# Shaping a minibinder against an ester cyclase

Target, an ester cyclase: MQFKIEEIEKGLKKYSDEKASVENHLEIFDTLAFQVFSNQEWVRLHESHSDSIKVNWPDGHQSFGINTYNENLKALFVYAPDTKIISHPMKFGSGEFTCVMGIVTGTFSKPMPIAGGKFIQPTGKKYSIPMCTVGHWKNGVIAEEWLYWDNAAFMKQIGLTP

Starting minibinder: MEEEIERFEEMLDEIEDLDDRGEYDEAKKLARELIEELEDFVEELDDPEIKRAFEFLKLVAESYGFKGGGFSQNLPTVAKAWLLRALRRKARER

The two are predicted to dock like this:
Amino acid sequence: MQFKIEEIEKGLKKYSDEKASVENHLEIFDTLAFQVFSNQEWVRLHESHSDSIKVNWPDGHQSFGINTYNENLKALFVYAPDTKIISHPMKFGSGEFTCVMGIVTGTFSKPMPIAGGKFIQPTGKKYSIPMCTVGHWKNGVIAEEWLYWDNAAFMKQIGLTP
Amino acid sequence: MEEEIERFEEMLDEIEDLDDRGEYDEAKKLARELIEELEDFVEELDDPEIKRAFEFLKLVAESYGFKGGGFSQNLPTVAKAWLLRALRRKARER
């Protein structure tokens, strides 16, 4: 009888600890999105992401390291400097993982660099797209991340295609 | 005309298969060859949307493997989709 109670209490504590851990990870990611990214506070990127972060991009390529990740994030602000993540309508987690759908918005208001030293001139058009981020958390930061968004929809919204 | 569009689509699909495998130099080379073949075809069609889609494809054709960040990786794929859509619209108008 006594050992059955101890087993139940141990299970409840494990569940409670996991729930608290997920809630903490989601809070760190909210701060990343709404403050660090949206206000371009890049010195704070390490608060949510490992120095050796592995990023899986929507087209299937991978990048390694926080500096490369930072340069990829900064690149959006070159041609859409008013970019912000405005909300996280859906977020959850389990174990060491989180899944967050955010809404990112901005305006194509500055030239977009492309290959060969060329630029696409701004259209002045706004965009609003959902972006899904799956994070694998280790030691309080994301060690691996998977990113998904509809890039065809983005290009249409900013006026590069009809 | 539909046979020509199917051939161009097959070439564009091959280019993207090369890109997916990380064969960026080969993807760019095949893209340049395709653009040369498309030039006369697009000129003969004399369609404003097709011309604009083709100019966009030419502008971004060297962007295979380009990692400029900020959502720019898929520009050639987007250009392909627009061009094929415009060509198919034209074929239906005949």

All structures and binding changes described here are computed predictions, not measurements.

## Mutant 1: S63V

The starting design is the first baseline, and its S63, in helix 3, grazes target I114 and A115. A swap to valine is predicted to be strongly deleterious. The binder no longer takes a reliable pose, perhaps because a branched side chain is too bulky for this spot.

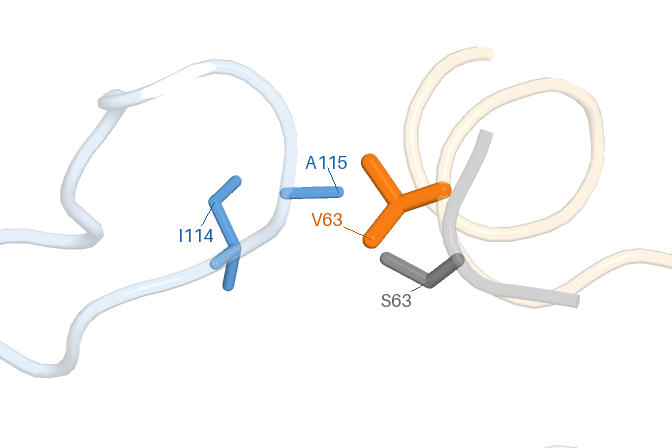
S63V beside target I114 and A115, with the old side chain gray, the new one orange and target residues blue. In every panel, a dashed line is a polar contact in that particular model; the text counts only contacts that most of the models share.

## Mutant 2: F71E

Glutamate replaces binder F71, a loop residue that nestles among target L76, I129, M131, W149 and F154 while its backbone hydrogen-bonds to N151. The predicted effect is deleterious. E71 finds no lasting partner, and binder K67 and G70 lose their contacts too. A charge probably cannot settle in such a hydrophobic pocket.

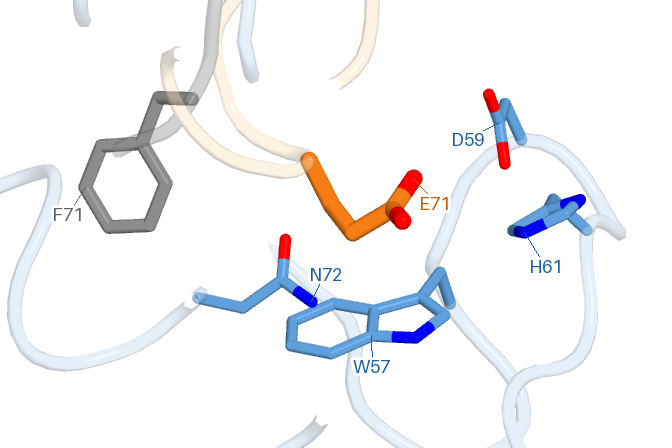
F71E near target W57, D59, H61 and N72, with the old binder laid onto the new pose.

## Mutant 3: L59A and R94Q

Binder L59, in helix 3, rests against target I114 and I120, whereas the terminal R94 has no stable contact. Together the swaps are predicted to be highly deleterious. No dependable pose emerges. The loss of leucine's hydrophobic bulk is the likelier cause, though the pair cannot establish that.

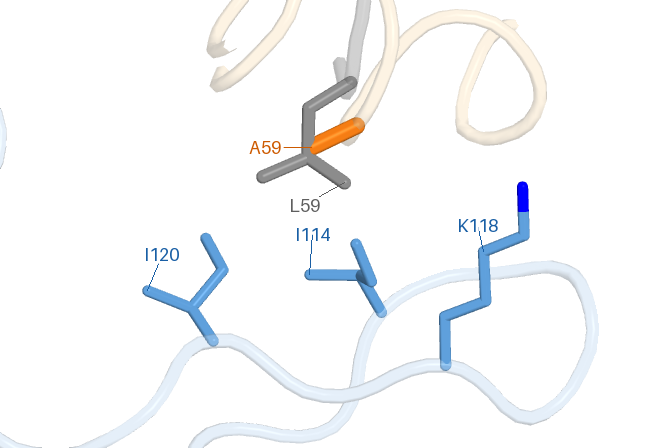
L59A with target I114, K118 and I120.

## Mutant 4: L59S

Here serine alone replaces the binder leucine that lies on target I114 and I120. This mutant is predicted to be strongly deleterious. S59 only brushes I114, and the backbone hydrogen bonds from binder G70 and F71 to target Y79 and N151 disappear. Leucine's packing seems to help hold the binder's loop in place.

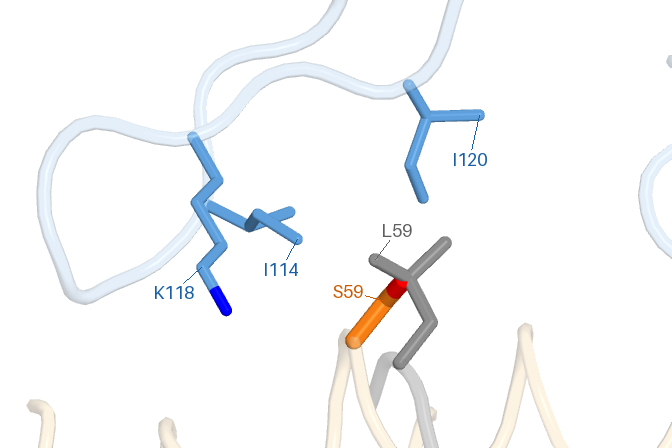
L59S with target I114, K118 and I120.

## Mutant 5: K67P and R94Q

Binder loop residue K67, which leans on target H61, becomes proline, and the unengaged R94 becomes glutamine. The prediction is a severely deleterious change. Neither new residue holds the target, binder G70 loses its bonds to target N72 and Y79, and F71 leaves target M131. Proline may distort the loop, although R94Q is not tested alone.

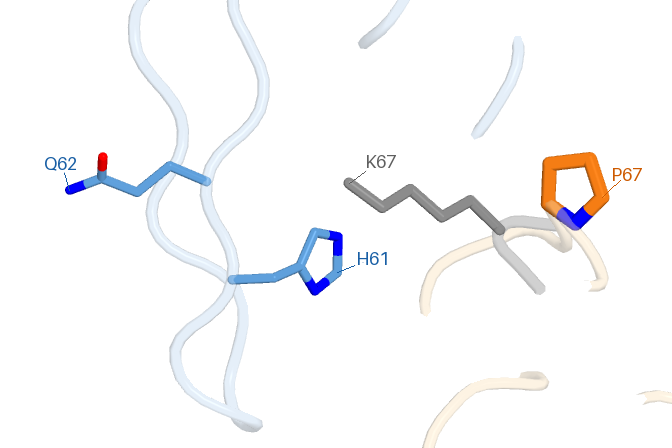
K67P beside target H61 and Q62.

## Mutant 6: E62D and F66Y

Binder E62, in helix 3, just reaches target A115, and loop residue F66 covers target P113, I114 and A115. Shortening the acid and adding a hydroxyl to the ring is predicted to be beneficial, making this the new baseline.

D62 forms a salt bridge with target K118, which also gains a hydrogen bond to the backbone of binder L59. Y66 stays on target I114 and A115. The shorter acid may position the lysine well, but neither swap can be credited separately.

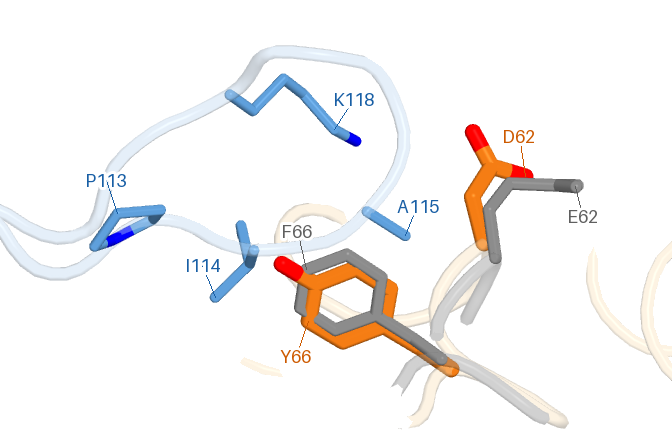
E62D and F66Y with target P113, I114, A115 and K118.

## Mutant 7: K67H and Q73N

In the baseline's loop, K67 touches target H61 and forms a salt bridge with target D59. Binder Q73 also meets D59, and its backbone bonds to target N151. These swaps come out neutral in the prediction and are not kept. H67 retains the H61 contact without the salt bridge, while N73 adds a hydrogen bond to D59, which may compensate.

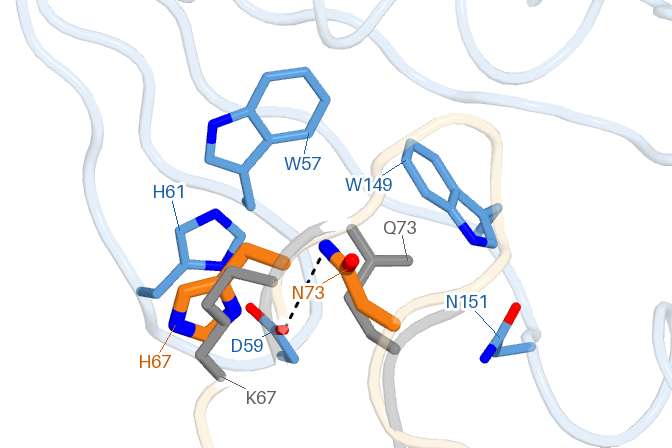
K67H and Q73N among target W57, D59, H61, W149 and N151.

## Mutant 8: F56I and L59F

Both swaps fall in binder helix 3, where F56 lies against target L160 and T161, and L59 engages target I114, I120 and K118. A strongly deleterious effect is predicted. The binder cannot be placed with confidence. Since both replacements are hydrophobic, shape probably matters at one or both positions.

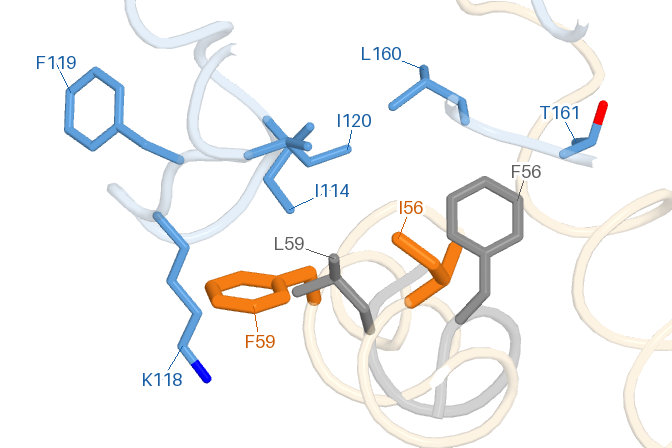
F56I and L59F with target I114, K118, I120, L160 and T161.

## Mutant 9: Y66E and G70A

Binder Y66 sits on target I114 and A115, and the backbone of G70 hydrogen-bonds to target Y79 and the backbone of target N72. The mutant is predicted to be deleterious. A70 preserves those bonds, but E66 keeps only A115, and contacts with target D59, M131 and T161 are lost elsewhere. Removing the ring is a plausible cause, though alanine may contribute.

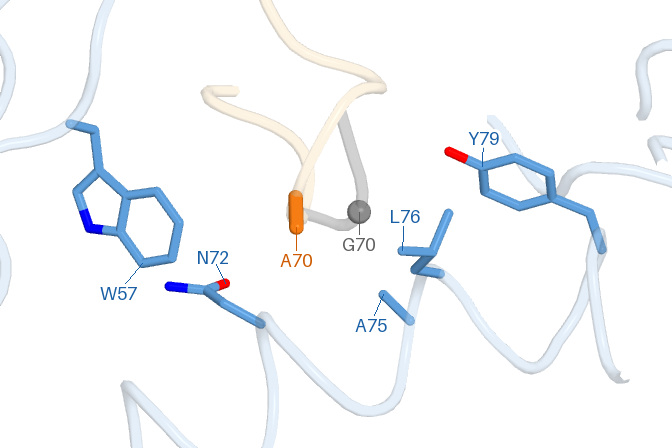
G70A with target W57, N72, A75, L76 and Y79.

## Mutant 10: Y66P and G70A

Proline now replaces the binder tyrosine on target I114 and A115, while alanine again replaces the glycine bonded to target N72 and Y79. The computed outcome is deleterious. P66 makes no stable contact and A70 loses its hydrogen bonds, although binder G69 picks one up with N72. The stiffer loop probably sits differently.

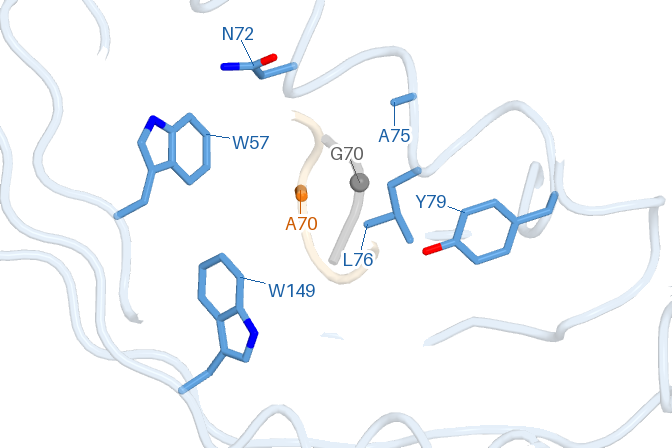
G70A with target W57, N72, A75, L76, Y79 and W149.

## Mutant 11: K58V and S63Y

In binder helix 3, K58 skims target K118, and S63 lightly meets target I114 and A115. Swapping both is predicted to be highly deleterious. No trustworthy pose results. Crowding at position 63 would fit both this mutant and S63V, though K58V may share the blame.

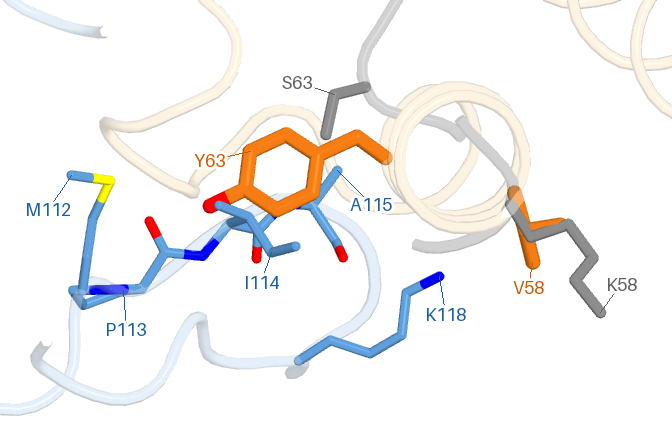
K58V and S63Y laid onto the earlier design's pose, near target M112, P113, I114, A115 and K118.

## Mutant 12: G70E and F71Y

Binder G70 bonds through its backbone to target N72 and Y79, and F71 fills the hydrophobic pocket next to it. In the prediction, this pair is severely deleterious. E70 instead engages target W57 and H61, while Y71 keeps target L76, W149 and F154 but loses I129 and M131. The added side chain, the hydroxyl or both may stop the loop from seating fully.

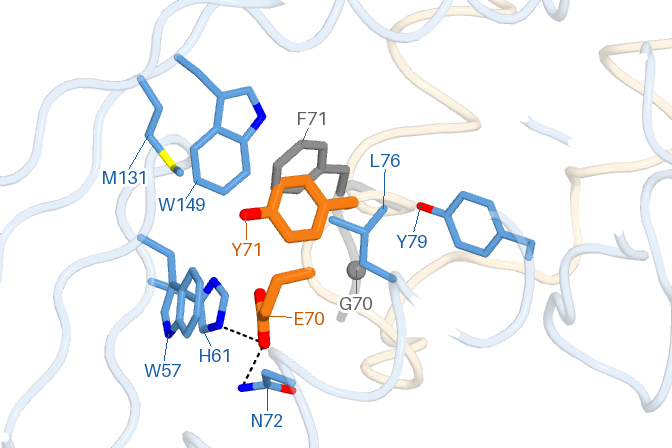
G70E and F71Y among target W57, H61, N72, L76, Y79, M131 and W149.

## Mutant 13: F56P

Proline takes the place of binder F56, whose ring rests on target L160 and T161. The swap is predicted to be strongly deleterious and leaves no reliable pose. Proline removes the ring and lacks a backbone NH, so it likely disturbs helix 3 as well as the packing.

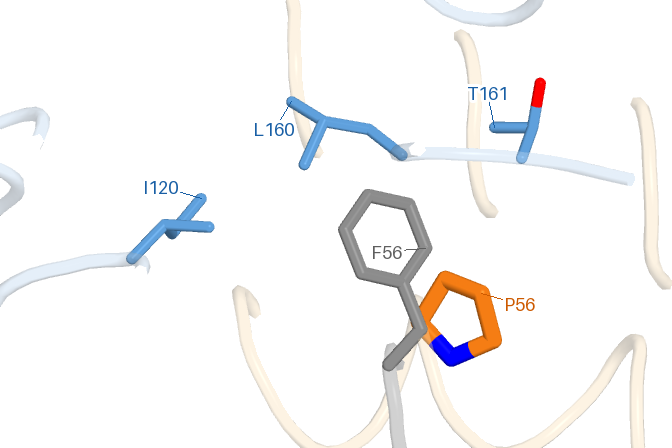
F56P with target I120, L160 and T161.

## Mutant 14: G69R and Q73L

In the binder's loop, G69 grazes target N72 and A75, and Q73 contacts target D59 and N151. The predicted effect is neutral, so the baseline stands. R69 bonds through its backbone to N72, and L73 lies against target P58 and W149. Other loop hydrogen bonds rearrange, with gains and losses apparently cancelling.

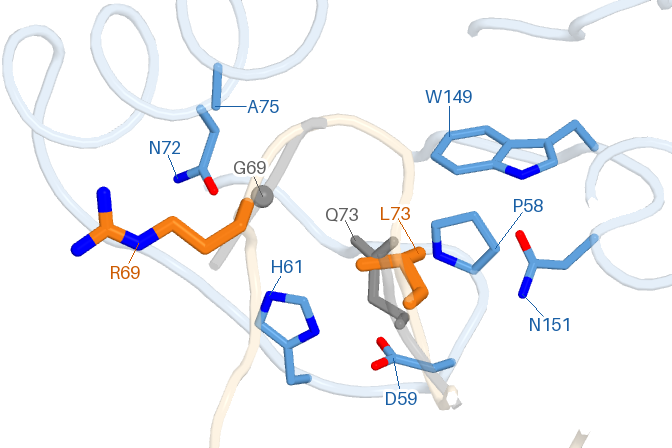
G69R and Q73L with target P58, D59, N72, A75, W149 and N151.

## Mutant 15: W82Q

Binder W82, in helix 4, covers target T161 and P162. Glutamine here is predicted to be deleterious. Q82 reaches the same residues, so the contacts alone do not explain the result, but the broad indole may offer better packing.

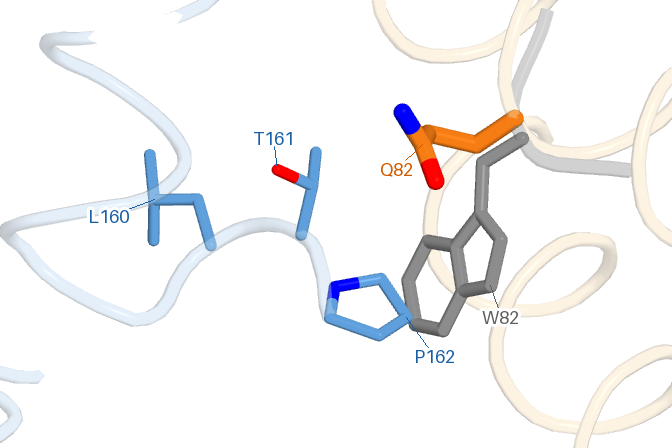
W82Q beside target L160, T161 and P162.

## Mutant 16: E49Q and V78I

Binder E49, in helix 3, brushes target P162, and V78, in helix 4, meets target M155 and T161. These conservative swaps are predicted to be neutral and are left behind. Q49 has no lasting contact, while I78 keeps M155, which may be enough.

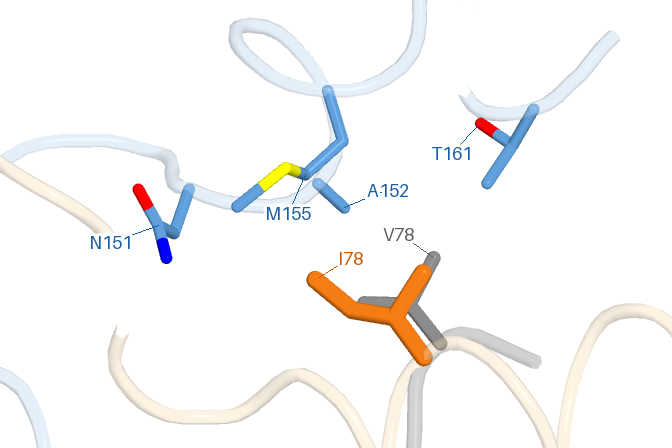
V78I with target N151, A152, M155 and T161.

## Mutant 17: G68A

This swap adds a methyl group to binder loop residue G68, which only skims target A75. The prediction is neutral, and the baseline is unchanged. A68 lightly touches target N72 and A75, suggesting room for a small side chain but little to gain.

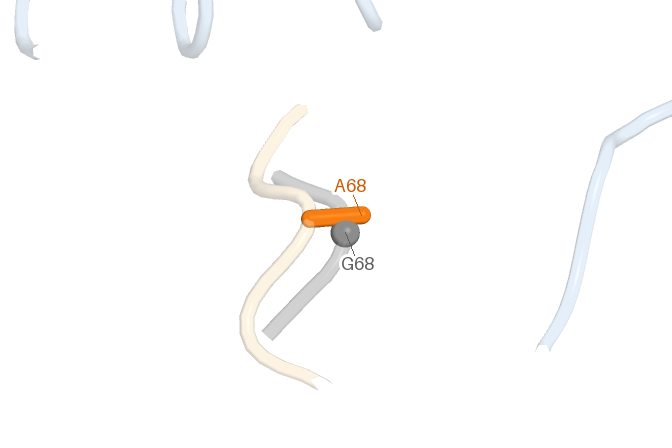
G68A, with no target residue close enough to be drawn.

## Mutant 18: L57Y

Binder L57, in helix 3, has no persistent contact with the target. Tyrosine is predicted to be beneficial and joins the baseline. Y57 has no stable target contact either, and binder Q73 stops packing against target D59, so the contacts do not explain the gain. An indirect effect on the binder's own packing is possible.

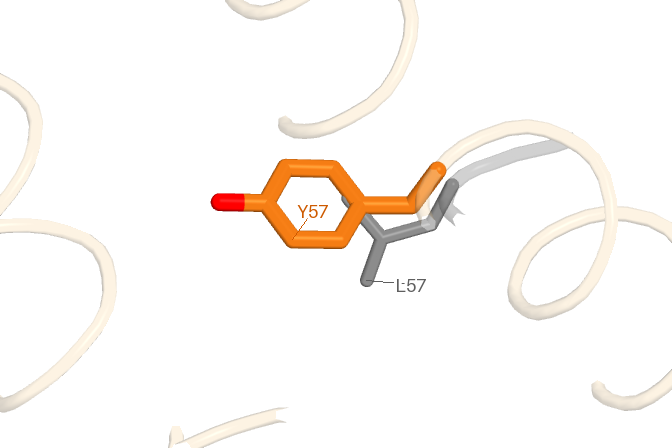
L57Y, with no target residue near enough to show.

## What this target wants from a binder

The best design carries L57Y, E62D and F66Y, has a confidently modelled interface, and is predicted to bind better than the start.

Its sequence: MEEEIERFEEMLDEIEDLDDRGEYDEAKKLARELIEELEDFVEELDDPEIKRAFEFYKLVADSYGYKGGGFSQNLPTVAKAWLLRALRRKARER

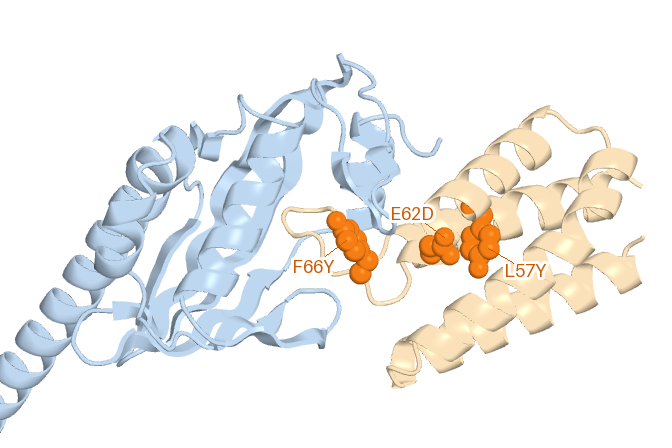
The whole final complex, with the target pale blue, the binder pale orange and the side chains from L57Y, E62D and F66Y as orange spheres.

The predictions favor a binder loop that places phenylalanine at position 71 in the pocket lined by target L76, V104, Y127, I129, M131, W149 and F154. Beside it, glycine at 70 pairs with the backbone of target N72.

Along the binder's helices, they favor F56 against target L160 and T161, L59 against target I114, and W82 against target T161 and P162, with aliphatic residues at 75 and 78 on target M155. They also favor a small serine at 63, which in the final model bonds to the backbone of target A115. Aspartate at 62, facing target K118, is favored together with tyrosine at 66, and tyrosine at 57 helps without a steady contact.

Binder positions 49, 67, 68, 69, 73 and 78 tolerate some swaps without predicted gain. The predictions argue against shrinking L59 or W82, enlarging S63, or putting a charge at 71. Every mutant with a side chain at 70, or with proline at 56, 66 or 67, is also predicted to bind worse, though most of these carry a second swap.